# Fitting a helical minibinder to a cyclophilin-like domain

A loop tyrosine, flanked by a threonine and an arginine, marked the binding site on this cyclophilin-like domain-containing protein from Enterobacterales. Beside it, strands offered a hydrophobic patch edged with acidic residues. An 80-residue minibinder laid two helices against this surface.

Target sequence: MKKSGLSLLLMANFVFPVNANVAAAQTNGENLMTIKMTIDRQSYTVELADNSAAKALIKQLPLTLTMEELNGNEKFADLMHPLPTSPTTPGIIHKGDVMLYGRETLVLFYATFHTTYRYTPIGRVVAADLLPEAVGHGGITVNFSKMK

Starting binder: QDVEDLSSDEMEALIEQLQQALQIIEAQARAVAKRKKQKKAQGDDDEAEEAEEELDALQEGRFAIAREINKLEDELQAQQ

This is the structural model for those sequences.
């Protein structure tokens, strides 16, 4: 791959993202909050951002959302209860990113692309390589729940 | 809404028009983002924030169009 320098800076101790959960759990003293995302019968781990929006989202779980398609790269749904926000411009969205638009629109990204928009970071789906196939082209039902 | 009275061909044509509107919004957003960056580099923070508000409005528009496309696609499937 042509993008060498940055990944080495932050992920030098991982051989490949396959073990991201184990590596993240072993990175000395970070309190990684995780939740479960289920699509159909496939479950994913979502590593949450360390911010008030992610903490507030946990308090609303479990959630079952009917997420709608946008643009071939994202699914979205409005939360019943708004979250606190800290919008930033990420510049690059990565496959598996979970973001909040405004105070209530939860967005699951399933492609990597450049964005000009602001979002509050919520989390990132671990091992998202097959996420595009799992979500498909249309609307999907997604369940978010606490880890046990 | 009157969209339920449309034929399948009319719904497909409207979906194409809405997809084109999304492309226009993305081009507008790129232009506004360029202006935001220029104003920020010039120290014109109020004008950069105005550009940011324009980006927010364009994003609200893209979600609104997406909801209409999804509604039409759902109706199209129901007519099969």
């Amino acid at each position: 791959m042509k993008k060498s320098g940055l990944s080495l800076l932050l992920m030098a101790n991982f051989v490949f993202p396959v073990n991201a959960n184990v590596a993240a759990a072993q990175t000395n003293g970070e309190n990684l909050m995780t939740i479960k995302m289920t699509i159909d019968r496939q479950s994913y781990t979502v590593e949450l951002a360390d911010n008030s929006a992610a903490k507030a989202l946990i308090k609303q779980l479990p959630l079952t959302l009917t997420m709608e398609e946008l643009n071939g790269n994202e699914k979205f749904a409005d939360l019943m209860h708004p979250l606190p926000t800290s919008p930033t411009t990420p510049g690059i969205i990565h496959k598996g990113d979970v973001m909040l638009y405004g105070r209530e629109t939860l967005v699951l990204f399933y492609a990597t692309f450049h964005t000009t928009y602001r979002y509050t970071p919520i989390g990132r789906v671990v091992a998202a390589d097959l996420l595009p196939e799992a979500v498909g082209h249309g609307g999907i039902t997604v369940n978010f729940s606490k880890m046990k | 809404q009157d969209v339920e009275d449309l034929s399948s061909d009319e719904m497909e044509a409207l979906i194409e028009q809405l997809q084109q509107a999304l492309q226009i919004i993305e081009a507008q957003a790129r232009a506004v983002a360029k202006r935001k960056k220029q104003k920020k580099a010039q120290g014109d923070d109020d004008e950069a924030e105005e550009a940011e508000e324009e980006l927010d409005a364009l994003q609200e528009g893209r979600f609104a169009i997406a909801r209409e496309i999804n509604k039409l696609e759902d109706e199209l499937q129901a007519q099969q």

All structures and binding changes below were computed, not measured. Each candidate was built on the baseline, the best design so far, and compared with it. Substitutions always refer to the binder, and the residues they touch belong to the target.

## Around the target's Tyr117

The first candidate was Arg62Tyr, on helix 2. The arginine had rested against the target's Leu70 and Tyr117 and formed a salt bridge with Glu74. Predicted affinity fell sharply. Tyrosine cannot supply that charge pair, but no reliable bound structure emerged, so the cause stayed open.

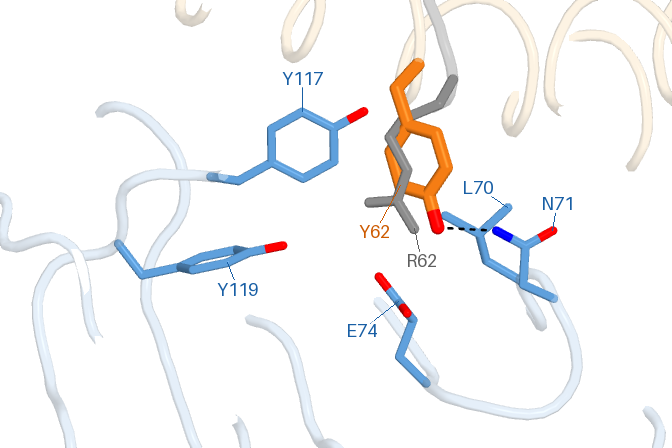
Arg62Tyr near Leu70, Glu74 and Tyr117, with the old side chain gray, the new one orange and target residues blue. Only one of the repeated predictions is pictured each time, with dashes for its possible hydrogen bonds; the text goes by what most predictions agree on, which may be fewer bonds.

Next came Leu55Tyr, Gln59Met and Asn70Thr, all on helix 2. Leu55 had grazed the target's Thr116 and Tyr117. Gln59 had nestled among Tyr101, Tyr117 and Tyr119, hydrogen bonding to the last, while Asn70 had touched Glu68 and hydrogen bonded to Glu69's backbone. With these substitutions, the binder was expected to bind far worse. Its placement was uncertain, and no single change could be blamed.

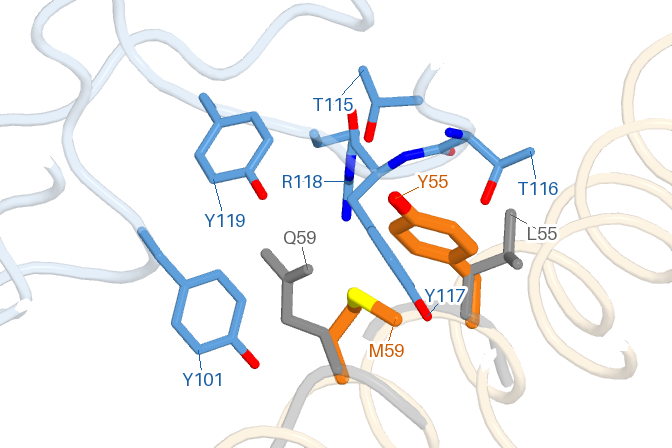
Gln59Met and Leu55Tyr near Tyr101, Tyr117 and Tyr119, with the variant laid onto the earlier pose.

On helix 1, Glu26Asn shortened a side chain that had leaned on Tyr117 and hydrogen bonded to it. The resulting binder was predicted to grip about as firmly as the baseline. The asparagine only brushed the target's Asn71, while binder Glu60 settled against Tyr101. The original hydrogen bond seemed dispensable.

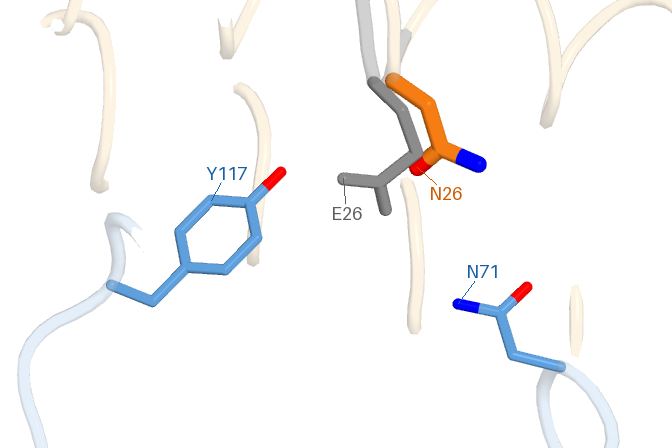
Glu26Asn beside the target's Asn71 and Tyr117.

Another candidate combined Ala29Ser, Leu55Phe and Glu60Ser. Ala29, on helix 1, had sat against Tyr117, whereas Leu55 only skimmed that loop and Glu60 skimmed Tyr101. Modelled binding was severely impaired, with no dependable pose. Added polarity or bulk beside Tyr117 may have interfered.

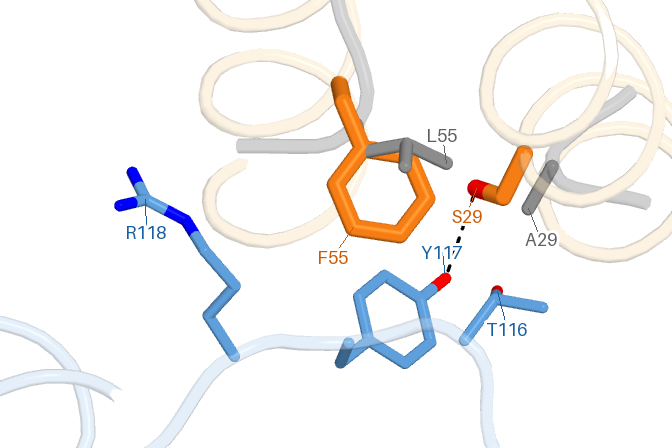
Ala29Ser and Leu55Phe near Thr116, Tyr117 and Arg118.

Asp56Tyr, Gln59Met and Ala66Lys changed a salt-bridge partner of the target's Arg118, the glutamine among the tyrosines, and an alanine facing Leu70 and Phe76. By the prediction, this variant bound far worse. It had no trustworthy placement, though losing a charge pair and crowding a hydrophobic patch were both plausible costs.

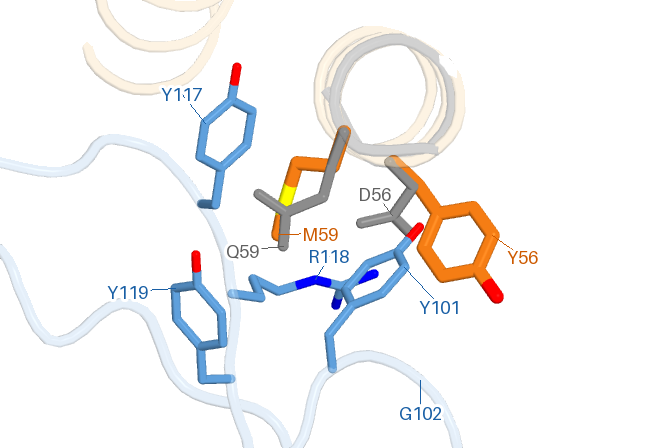
Gln59Met and Asp56Tyr near Tyr101, Arg118 and Tyr119, with the variant laid onto the earlier pose.

## The strands and their acidic edge

Asp74Arg reversed a charge toward the end of helix 2, where the aspartate had made no lasting target contact. Predicted affinity rose, and this candidate became the baseline. The arginine formed a salt bridge with the target's Glu68. Its length and positive charge probably let it use an acidic neighbor that aspartate would repel.

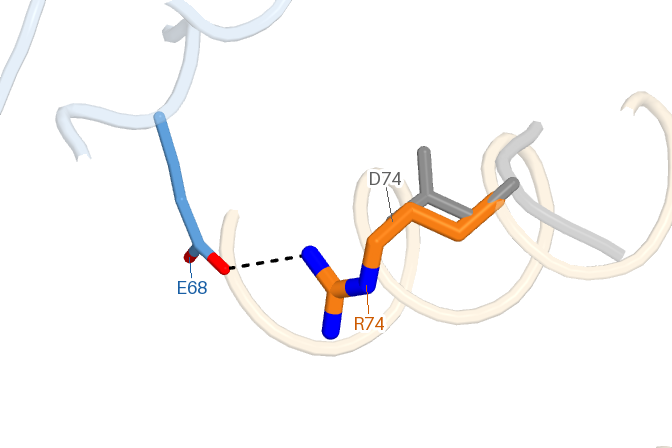
Asp74Arg beside the target's Glu68.

Asp56Glu, Phe63Asn and Arg67Gln followed. Asp56 had paired with Arg118 and made a backbone hydrogen bond with Tyr101. Phe63 had filled the patch formed by Leu70, Phe76, Tyr101, Thr105 and Val107, and Arg67 had lain across Phe76 and paired with Asp78. So altered, the binder was expected to bind far worse. No convincing complex formed. Replacing the central aromatic ring with a small amide was a likely cause, although it was never tested alone.

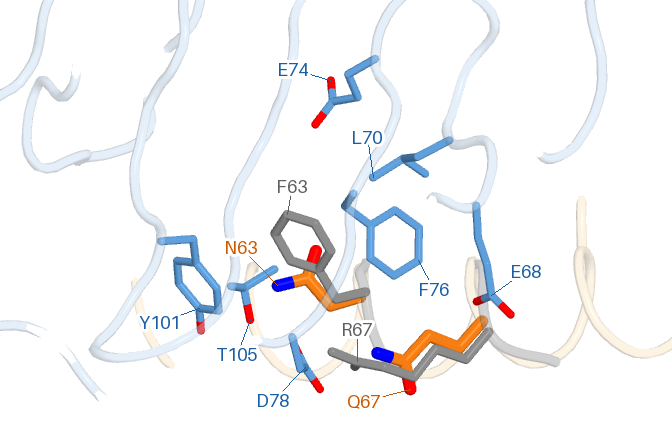
Phe63Asn and Arg67Gln near Leu70, Phe76 and Asp78, with the variant laid onto the earlier pose.

## The tyrosine cluster and its neighbors

Gln59Val replaced the glutamine that touched Tyr101, Tyr117 and Tyr119 and hydrogen bonded to Tyr119. It yielded a binder predicted to grip less firmly. Valine still met Tyr101 and Tyr117 but lost Tyr119. Binder Glu60 also lost its backbone hydrogen bond with Tyr101, although Glu26 and Asp56 gained bonds to Asn71 and Tyr101, respectively. The position apparently needed more reach and a polar tip.

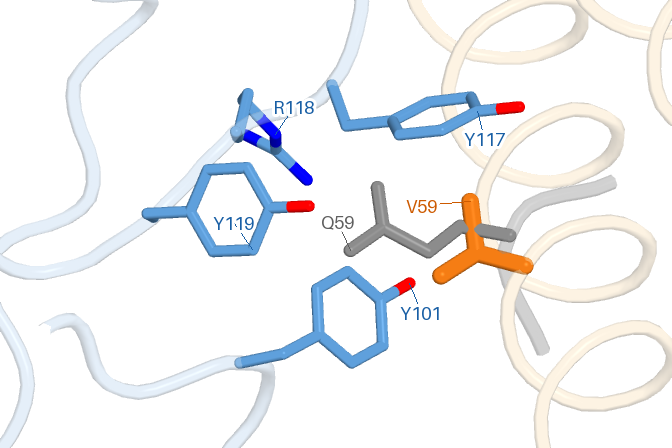
Gln59Val among Tyr101, Tyr117 and Tyr119.

The next candidate carried Asp2Asn, Glu60Lys and Asn70Ala. Asp2, in a loop, had no steady partner. Glu60 had made a backbone hydrogen bond with Tyr101, and Asn70 had contacted Glu68 and Glu69's backbone. Computed binding was preserved. Lys60 kept its backbone bond, though Asp56's lapsed, and Ala70 still touched Glu68. The missing bond to Glu69 seemed to cost little.

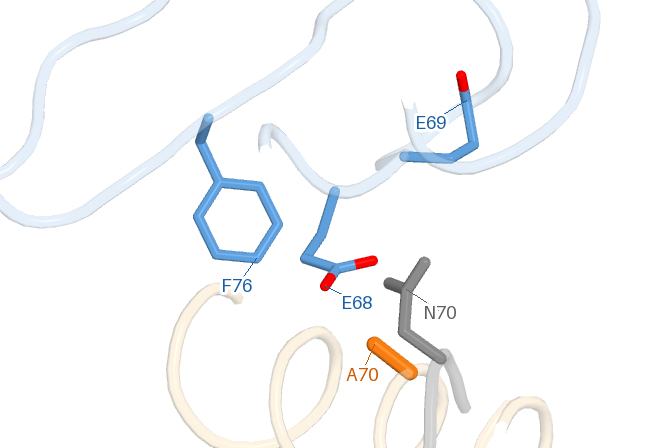
Asn70Ala near Glu68, Glu69 and Phe76.

Arg62Tyr returned, now alongside Arg74, again replacing the arginine that touched Leu70 and Tyr117 and paired with the target's Glu74. This variant bound worse in the prediction. The tyrosine contacted all those residues and Asn71, hydrogen bonding to Asn71 and Glu74. Binder Gln59 switched its hydrogen bond from Tyr119 to Arg118's backbone, Phe63 reached Tyr119, and Arg67 bonded to Thr105. Meanwhile Leu22 left Leu70, and Asp56 lost its Tyr101 bond. These mixed changes did not clearly explain the decline.

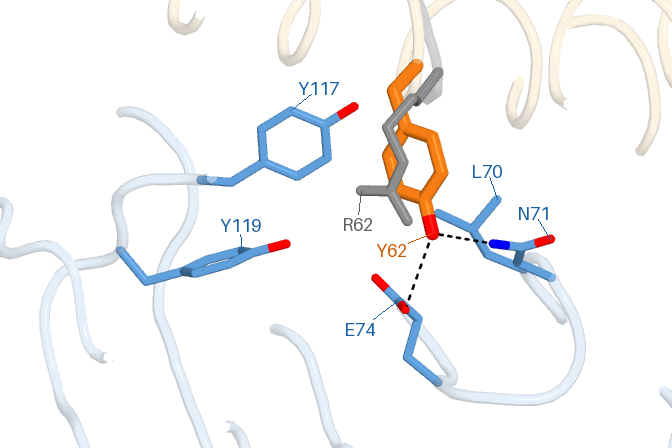
Arg62Tyr among Leu70, Asn71, Glu74 and Tyr117.

Glu52Asp, Gln59Glu and Glu60Gln were conservative substitutions at residues engaging Arg118, the tyrosine cluster and Tyr101, respectively. Predicted affinity stayed level. Their contacts persisted, including Asp52's salt bridge and Glu59's hydrogen bond to Tyr119, probably because glutamate retained glutamine's shape and could still accept that bond.

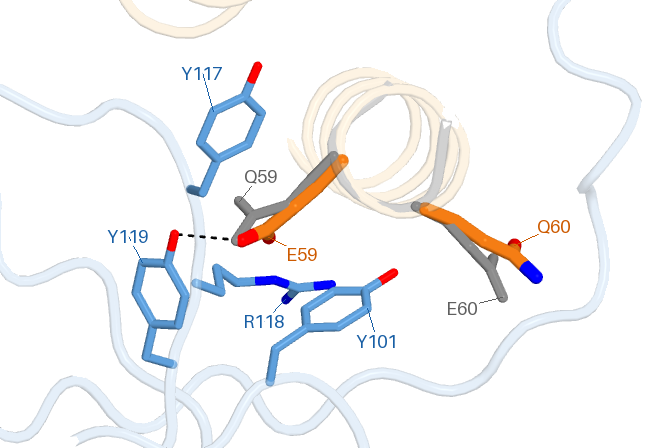
Gln59Glu and Glu60Gln near Tyr101 and Tyr119, with the old binder laid onto the new pose.

Gln59Glu, in the same cluster, was then joined by Ala33Gly and Ala66Leu. Ala33 had touched Thr116 from helix 1, and Ala66 had faced Leu70 and Phe76. This binder was expected to bind far worse, and its pose was unresolved. Since Glu59 had just been tolerated, suspicion fell on helix loosening by glycine or crowding by leucine.

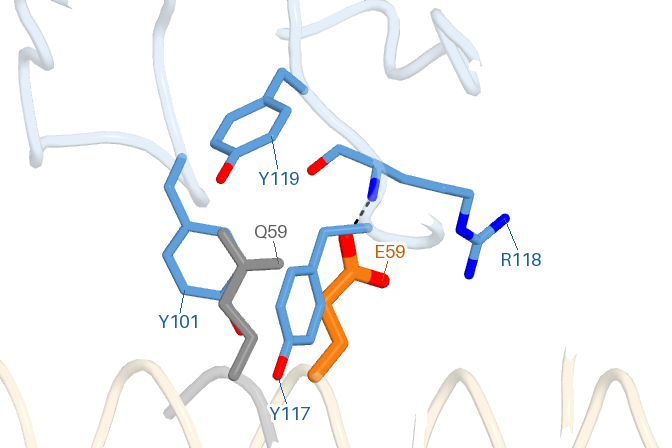
Gln59Glu near Tyr101, Tyr117, Arg118 and Tyr119.

Ala29Gly, Gln59Phe and Arg62Glu altered residues that all touched Tyr117, including the hydrogen-bond partner of Tyr119 and the salt-bridge partner of Glu74. The computed grip was far weaker than the baseline's. Gly29 lost contact, and Phe59 lay among the tyrosines without hydrogen bonding. Glu62 bonded to Asn71 and Tyr117 but gave up Leu70 and the salt bridge. Placing an acid near the target's Glu74 may have added to these losses, which new contacts from binder Glu26 and Leu55 did not offset.

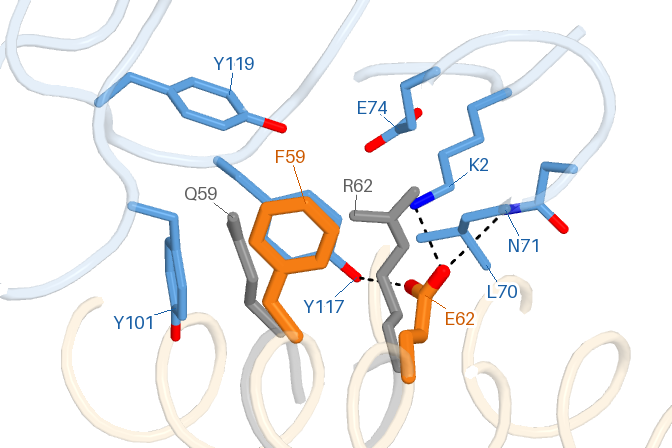
Gln59Phe and Arg62Glu near Asn71, Glu74, Tyr117 and Tyr119.

Leu55Ile reshaped the side chain that skimmed Thr116 and Tyr117. Modelled binding was essentially unchanged. Isoleucine pressed against Tyr117, as did binder Glu26, while Asp56 lost its backbone bond with Tyr101. Closer packing here seemed to offer little net benefit.

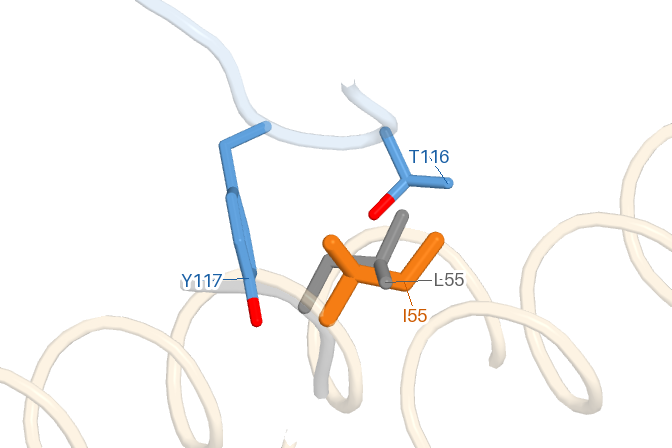
Leu55Ile beside Thr116 and Tyr117.

## Across the Leu70 and Phe76 patch

Arg30Glu, Arg62Tyr and Ala66Gly came together. Arg30, on helix 1, had lacked a steady partner. Arg62 had engaged Leu70, Tyr117 and Glu74, and Ala66, a helical turn away, had rested on Leu70 and Phe76. This variant was predicted to bind better and became the baseline.

Tyr62 again lay against Leu70 and Tyr117 and hydrogen bonded to Asn71 and Glu74. Gly66 only grazed the patch, and Glu30 grazed Thr116. Binder Glu26 bonded to Asn71, Phe63 reached Tyr119, and Gln59 left Tyr119 for Arg118's backbone, while Asp56 lost its Tyr101 bond. Because Tyr62 alone had lowered predicted binding, the gain depended on one or both companions. Perhaps glycine let the helix settle around the ring, but no candidate isolated that effect.

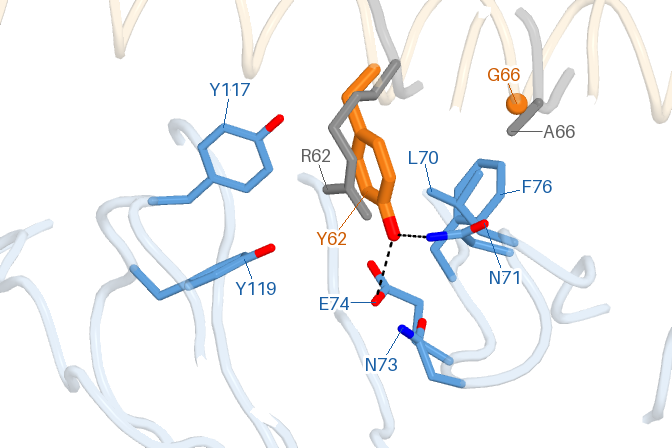
Arg62Tyr and Ala66Gly near Leu70, Asn71, Glu74 and Phe76.

Asp9Glu, Leu55Ile and Arg67Lys came next. Asp9, on helix 1, had no lasting contact, and Leu55 skimmed the Tyr117 loop. Arg67 had touched Phe76, paired with Asp78 and hydrogen bonded to Thr105. Predicted affinity held steady. Lysine lost the Thr105 bond but kept the rest, suggesting that a long, positive side chain sufficed. Ile55 met Thr116 and Tyr117, and binder Gln23 bonded to Asn71.

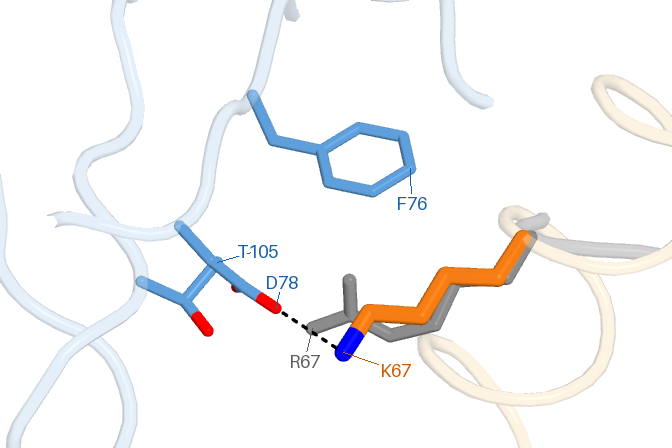
Arg67Lys near Phe76, Asp78 and Thr105.

Glu52Pro, Leu58Phe and Asn70Phe all lay on helix 2. Glu52 had paired with Arg118, Leu58 had brushed Tyr117, and Asn70 had contacted Glu68 and Glu69's backbone. With these changes, the binder was expected to bind far worse. Pro52 lost Arg118, Phe58 still only brushed Tyr117, and Phe70 kept only Glu68, whose salt bridge with binder Arg74 disappeared. Losing charge pairs at both ends of the interface, perhaps with helix distortion from proline, was a plausible explanation.

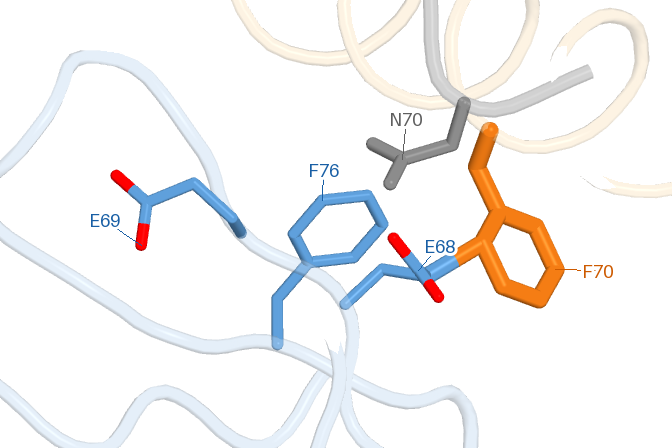
Asn70Phe near Glu68, Glu69 and Phe76.

## The assembled interface

The best design carried Arg30Glu, Arg62Tyr, Ala66Gly and Asp74Arg. It was predicted to bind far better than the starting binder, with a confidently modelled interface.

Final binder: QDVEDLSSDEMEALIEQLQQALQIIEAQAEAVAKRKKQKKAQGDDDEAEEAEEELDALQEGYFAIGREINKLERELQAQQ

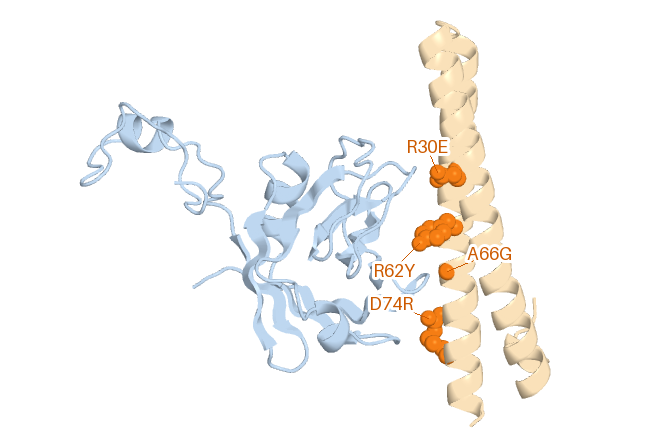
The final complex, with the target pale blue, the binder pale orange and side chains that differ from the start as orange spheres.

The predictions favored a binder centered on Phe63, covering the target's Leu70 and Phe76 patch. Position 59 suited a long polar side chain, glutamine or glutamate, among the target's tyrosines. Tyrosine at 62 was favored only in the company of Gly66 and Glu30. Around this core, complementary charges fitted best: acids at binder positions 52 and 56 for Arg118, arginine or lysine at 67 for Asp78, and arginine at 74 for Glu68.

The predictions disfavored valine at 59. With less certainty, since these changes came in groups, they also argued against hydrophobic residues at 59 generally, bulk at 66, aromatics at 55, an acid at 62, proline at 52, and replacing Phe63 or the alanines at 29 and 33 that faced the Tyr117 loop.